A loop tyrosine is the landmark of this site on the small subunit of bacterial acetolactate synthase, where it meets both the heavy chain (HC) and light chain (LC) of an antibody Fv. All structures and binding changes here are computed, and none has been checked by experiment.

Target: MYDTIIELRVRNHPGVMSHITGLFSRRAFNLEGIICGPVGDGTQSRMILLVNKNHRLDQMIKQLEKLYDVLAVSIREDTDRVHYPWVYGQG

Starting design: VH: QVQLVQSGAEVKKPGASVKVSCKAFGYTFTYQRIHWVRQAPGQGLEWVGWIFPENGNTNYAQKFQGRVTMTRDTSISTAYMELSRLRSDDTAVYYCARDNEQIWALDIWGQGTMVTVSS VL: DIQMTQSPSSVSASVGDRVTIACRASESIGSDLNWYQQRPGKAPQLLIYAASSLHSGVPSRFSGSGSGTDFTLTINSLQPEDFATYYCQQVYMIPTTFGGGTKLEIK

Predicted structure:
């Protein structure tokens, strides 16, 4: 279950997923789901992070923005209009 | 061949501004960030910031925030760095460099532009 | 900000020698470290990316190793063209930062 989507544009770098998931782990912020795939010519990826909003979200966003491989961050809270069926247990 | 070609040397007085250009050849300009790095005489390398030419997004080192503006003109594959309110400790060679998004390093550097600030 | 500390600041060596240059990050950067060579009066040139990957066209006498906070650049069998200044750069966090440089001189 999630109520917030963090959208990232990232450099398609072997370590980028580890940097991002490690940041969440170190801050005790749970990721409910993660979807990642290349965009354009494949040098960049779009990452979708599924989370529940809490008091640490604003600081988490600031930390994501400090990562060298993170090119853009945006937040989306309209999850009733955008959802990922596999997260709700639908295969 | 892939290269970055910078504008010529500049001599400025304190308080003035300088705008350095960096023209890209031999690759798709919009796909890779351009960094600006400076080097004062006899000193090491200091990062000034980057611009992503596709959308014009920038990130500046805090030391330069409020004095530096990075722009680009994608129609002529050229990046620009403007540094305002110059002071004598801004005297340096200013380099542009391509951040190669496939190897994650600054793989192509311009020849450098000497900016001298003296009264 | 992540500080990068290079040592030594200078080293004298002879052609044919093996030289090791160290770079230490103030916090873990994984393998997000690059090495550059700068000859006098020239722009820097990329040598090593991702801590240990040799850039295209760089001679195999150059190698890089390390991860986390401690990194080394090794030059085996020095050649006359290797007398230059070497810089490390972390590319884990912004601002990206360079080491202070290591000047390699002819003994």

Numbering is sequential along each chain, and binder residues are marked HC or LC. The tyrosine, target Y68, lies in the L67 to V70 loop, between helical E65 and K66 and strand residues L71 and A72.

Trial 1 combines HC W104K in CDR-H3 with LC Y92H in CDR-L3. The tryptophan rests on target R11, H13 and P14, while the tyrosine touches H19 and L67 and hydrogen-bonds to R26. Predicted affinity is higher than that of the start, making this variant the running best. The lysine forms a salt bridge with target D69 and lies against R11 and Y68, while the histidine keeps only a backbone bond to Y68. The new charge pair plausibly helps, though neither mutation is tested alone.

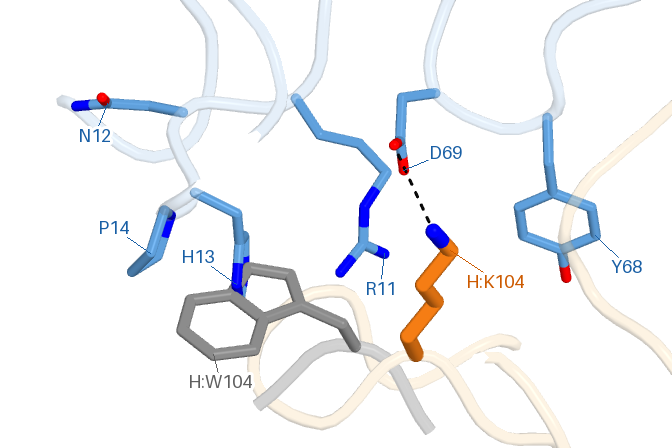
HC W104K beside target R11, H13, Y68 and D69, with the old side chain gray, the new one orange and target residues blue. Only one of the repeated predictions is pictured each time, with dashes for its possible hydrogen bonds; a bond that most other predictions lack is treated as absent in the text.

Trial 2 makes HC H35W in CDR-H1, where the histidine touches and hydrogen-bonds to target Y68. Computed affinity worsens sharply. The variant cannot be placed reliably on the target, so crowding by the larger ring is only a guess.

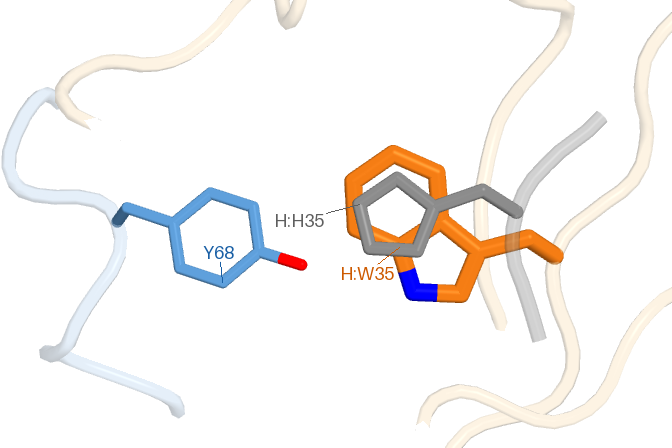
HC H35W beside target Y68.

Trial 3 evaluates HC F52Y, adding a hydroxyl to a CDR-H2 ring that lies against target Q44 and L71. This binder is predicted to bind about as strongly as the running best, which stays. The tyrosine adds a hydrogen bond to target Q44, perhaps offset by a lost backbone bond from HC E101 to target H13.

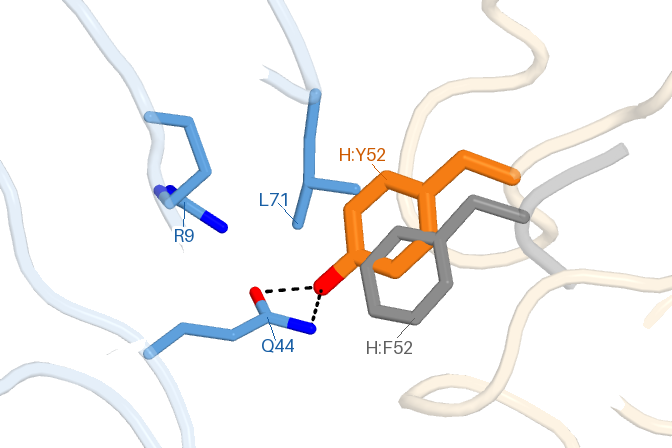
HC F52Y with target R9, Q44 and L71.

Trial 4 pairs LC I94L with LC T96L in CDR-L3. Both original residues touch target Y68, and the isoleucine also meets K66. Modelled affinity is far lower than that of the running best. LC L94 no longer reaches target Y68, HC H35 loses its hold on that ring, and HC D99 stops packing against it. Together, the leucines seem to distort the tyrosine's pocket.

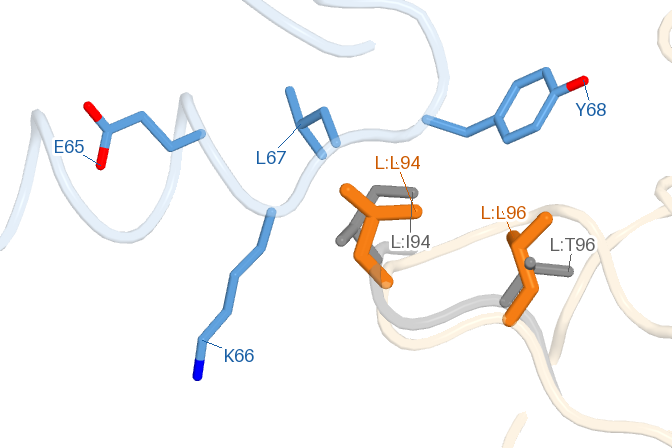
LC I94L and T96L near target K66, L67 and Y68.

Trial 5 makes LC I94N alone, replacing the isoleucine that contacts target K66 and Y68. Predicted affinity improves, and the mutation is carried forward. Asparagine preserves those contacts and adds hydrogen bonds to the backbone of target E65 and L67. A polar amide probably suits the exposed backbone at this helix end better than a hydrocarbon does.

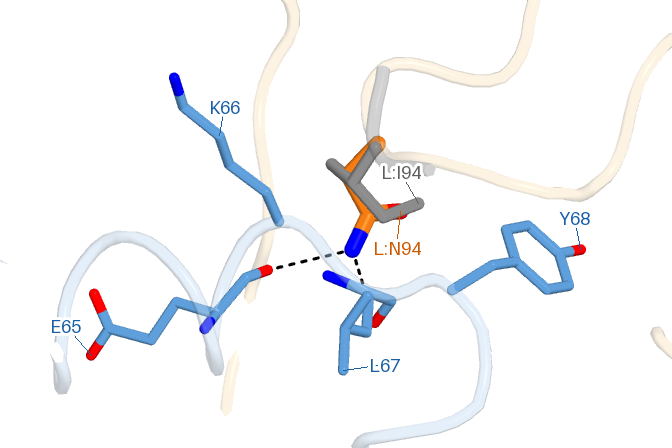
LC I94N with target E65, K66, L67 and Y68.

Trial 6 evaluates LC M93L in CDR-L3, where methionine leans on target K66 and L67. Binding is expected to be about as strong as that of the running best, so methionine stays. Leucine touches only L67, suggesting that the K66 contact contributes little here.

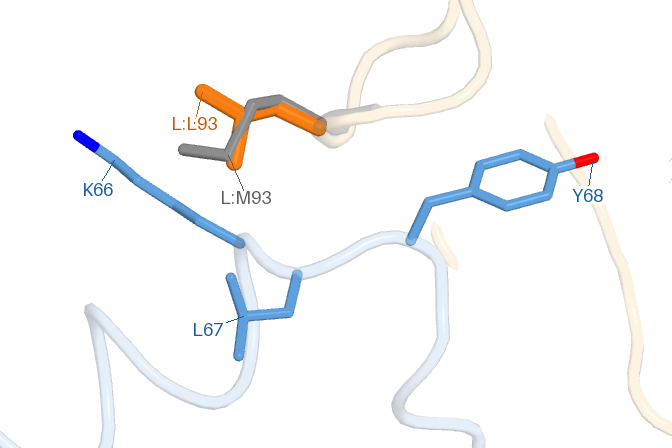
LC M93L beside target K66 and L67.

Trial 7 combines HC E101V and HC Q102R in CDR-H3. The glutamate forms a salt bridge with target R11, and the glutamine touches T43. Computed affinity is higher, and the pair joins the running best. Valine settles against target T43 and L71, arginine keeps the glutamine's contacts, and HC D99 takes up a salt bridge with R11. HC R33 also gains a bond to the target V70 backbone. The loop may sit better overall, but the credit cannot be divided.

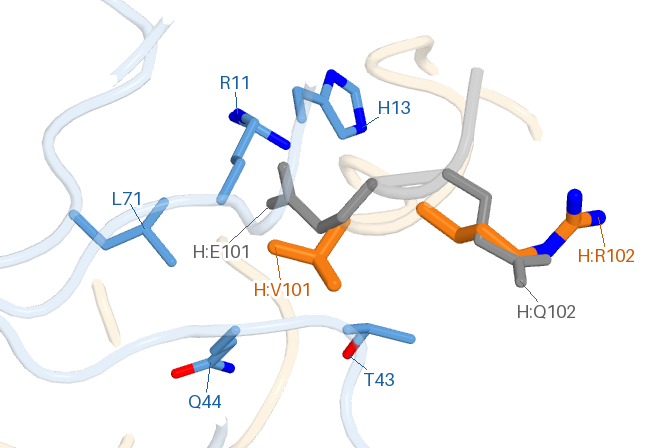
HC E101V and Q102R among target R11, H13, T43 and L71.

Trial 8 makes HC R33F in CDR-H1 together with LC H92L. The arginine sits near target R11, touches L71 and hydrogen-bonds to the backbone of Y68 and V70; the histidine shares a backbone bond with Y68. Predicted affinity worsens. Phenylalanine contacts target R11 and L71 but cannot supply the arginine's hydrogen bonds, while leucine adds contact with H19. The lost bonds are a likely cause, though either mutation could contribute.

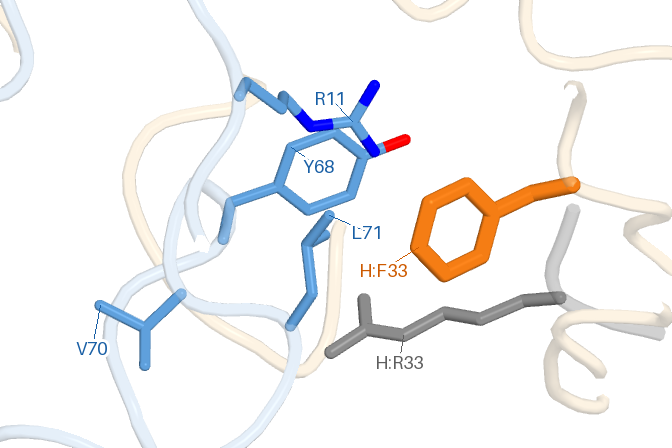
HC R33F with target R11, Y68, V70 and L71.

Trial 9 evaluates HC D99Y in CDR-H3, where aspartate pairs with target R11 and hydrogen-bonds to Y68. This binder is modelled to bind far more weakly than the running best. The new ring lies against target Y68 and L71, but both polar interactions disappear, as does the bond from HC H35 to Y68. Aromatic packing appears a poor substitute for a small, well-placed acid.

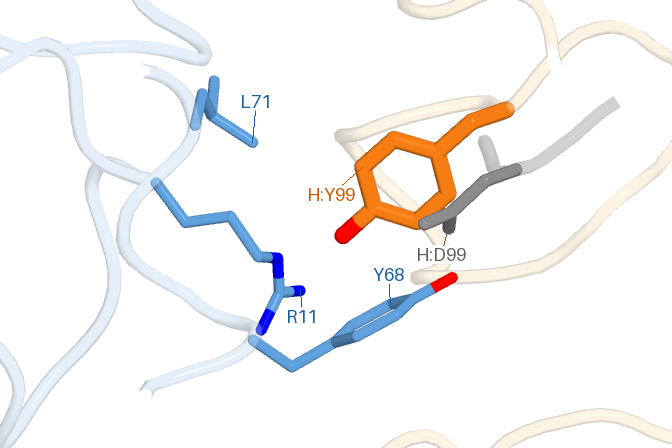
HC D99Y near target R11, Y68 and L71.

Trial 10 makes HC R33E, reversing the charge of the arginine that bonds to the target backbone close to positive R11. Predicted affinity is far lower than that of the running best. Glutamate gains a salt bridge with target R11 but gives up the bonds to Y68 and V70. Holding that backbone evidently matters more than relieving the repulsion.

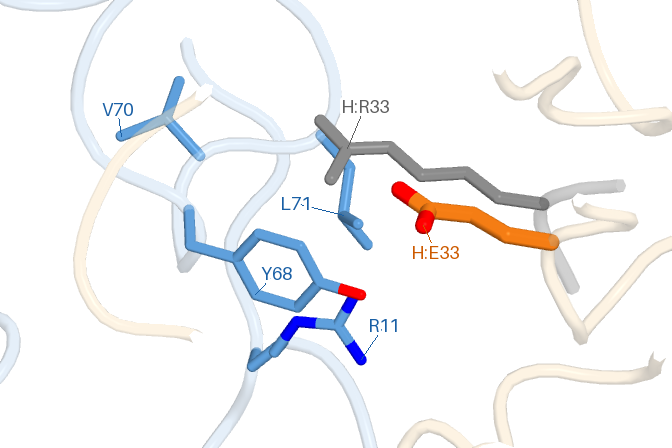
HC R33E with target R11, Y68, V70 and L71.

Trial 11 makes HC Y31W in CDR-H1, where tyrosine rests on target D41 and bonds through its backbone to Q44. Computed affinity is roughly maintained, and the running best stands. Tryptophan makes the same contacts, so its extra surface seems to go unused.

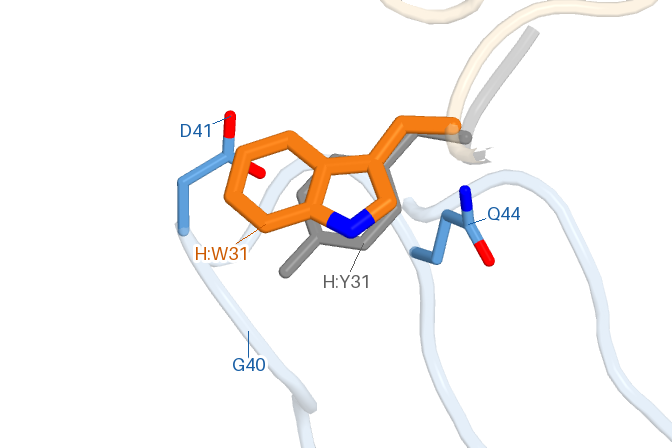
HC Y31W beside target G40, D41 and Q44.

Trial 12 evaluates LC V91E with LC M93E in CDR-L3. The valine touches target Y68, and the methionine K66 and L67. This binder is expected to bind much more weakly than the running best. The glutamates still touch target Y68 and K66, respectively, but form no salt bridge, and LC H92 loses its backbone bond to Y68. Burying unpaired charge may be the cost.

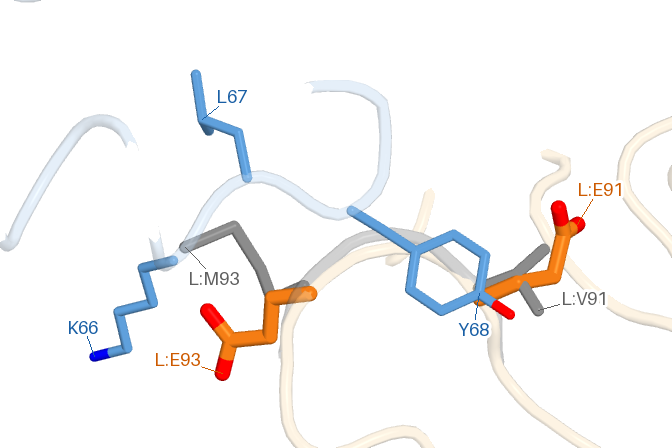
LC V91E and M93E near target K66, L67 and Y68.

Trial 13 combines HC V101W and HC K104M. The valine contacts target T43 and L71, while the lysine pairs with D69 and lies along R11, H13 and Y68. Modelled affinity is far below that of the running best. No dependable structure emerges to explain this, although added bulk and the loss of lysine's charge are both plausible causes.

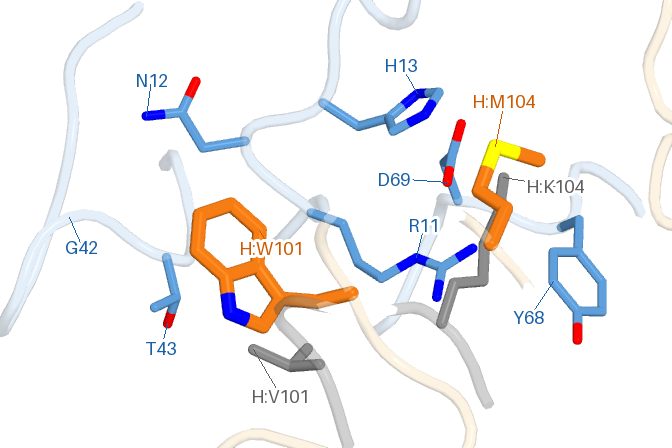
HC V101W and K104M among target R11, H13, T43, Y68 and D69.

Trial 14 makes LC N94Q, lengthening the side chain that bonds to the target E65 backbone and touches K66 and Y68. Predicted affinity holds about level, and asparagine stays. Glutamine loses the E65 bond but keeps the rest, while HC R33 gains a bond to the target L71 backbone. Polar character may count for more here than any one hydrogen bond.

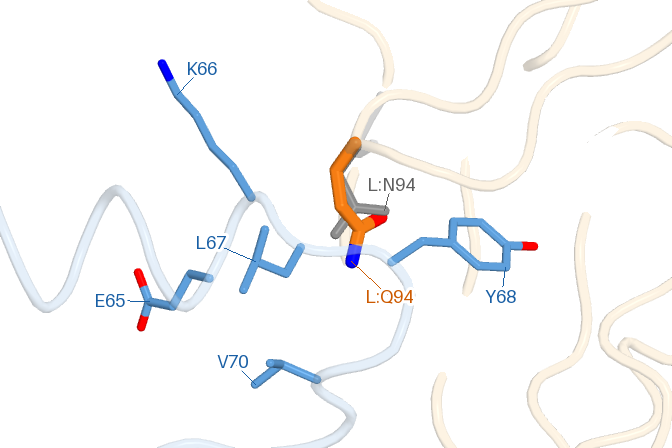
LC N94Q with target E65, K66 and Y68.

Trial 15 evaluates HC D99A with LC Q89S in CDR-L3. The aspartate engages target R11 and Y68, whereas the glutamine only grazes Y68. Computed binding is far weaker than that of the running best. Alanine scarcely reaches target Y68, serine makes no lasting contact, and HC H35 loses its bond to Y68. Removing the acid is the likelier cause, in line with trial 9, though it is not isolated here.

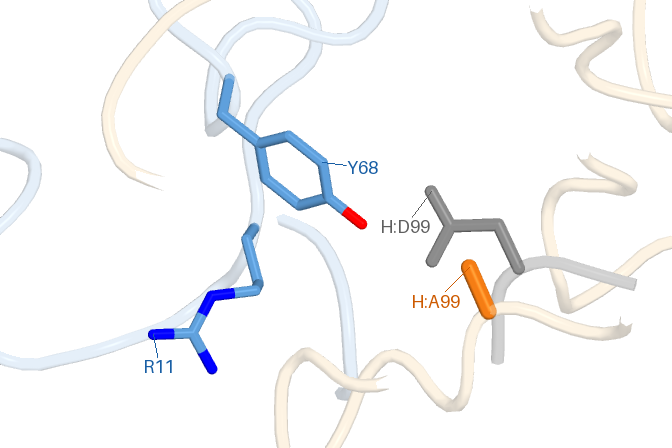
HC D99A beside target R11 and Y68.

Trial 16 makes HC N55A in CDR-H2, where asparagine just brushes target A72. Predicted affinity is higher than that of the running best, and the mutation is kept. Alanine is equally peripheral, so its own contacts do not explain the gain. HC F52 now meets target R9 and HC N57 bonds to the L71 backbone, suggesting that the loop settles differently.

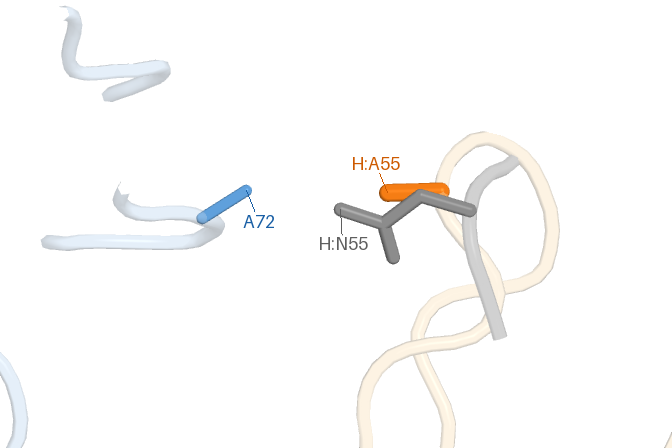
HC N55A beside target A72.

Trial 17 pairs HC V101Y with LC M93Y. The valine now lies against target R11 and T43, and the methionine against K66 and L67. Modelled affinity worsens. HC Y101 contacts target R11, Q44 and L71, while LC Y93 keeps only L67. HC D99 loses its salt bridge and HC R33 its bond to target V70, so the added bulk may displace useful neighbors.

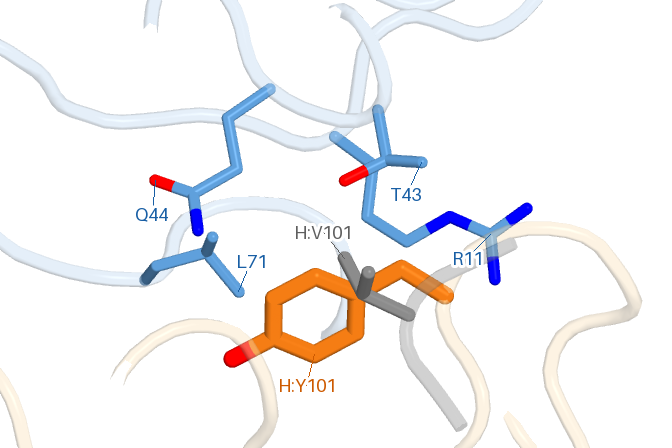
HC V101Y among target R11, T43, Q44 and L71.

The best design overall comes from trial 16 and is predicted to bind far more strongly than the start. It carries HC N55A, E101V, Q102R and W104K, with LC Y92H and I94N.

Final design: VH: QVQLVQSGAEVKKPGASVKVSCKAFGYTFTYQRIHWVRQAPGQGLEWVGWIFPEAGNTNYAQKFQGRVTMTRDTSISTAYMELSRLRSDDTAVYYCARDNVRIKALDIWGQGTMVTVSS VL: DIQMTQSPSSVSASVGDRVTIACRASESIGSDLNWYQQRPGKAPQLLIYAASSLHSGVPSRFSGSGSGTDFTLTINSLQPEDFATYYCQQVHMNPTTFGGGTKLEIK

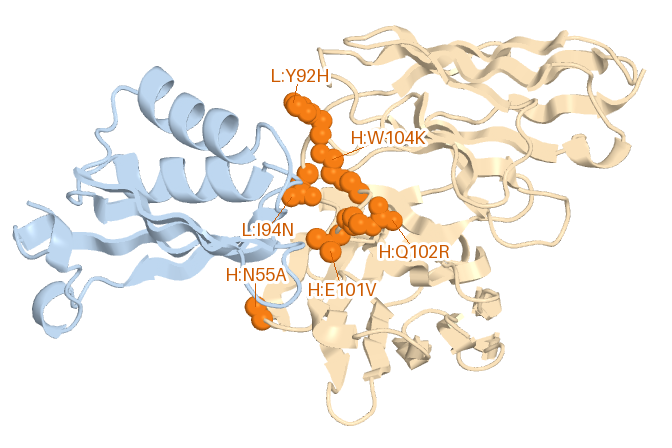
The final complex, with the target pale blue, the binder pale orange and side chains that differ from the start as orange spheres.

The predictions favor a close-fitting pocket around target Y68, with HC H35 and HC D99 supplying hydrogen bonds and compact, uncharged LC V91 and LC T96 alongside. They favor an acid at HC 99 for target R11, arginine at HC 33 for the loop backbone, and an amide at LC 94 by the helix end. Lysine at HC 104, facing target D69, and valine at HC 101 are also favored, though each arrives with a second mutation. Alanine suits peripheral HC 55, while conservative swaps at HC 31, HC 52 and LC 93 change little.

The predictions disfavor variants with large rings at HC 35, 99 or 101, paired leucines at LC 94 and 96, or paired acids at LC 91 and 93. An added contact or salt bridge is unlikely to pay if it costs the hydrogen bonds that hold target Y68 and its loop.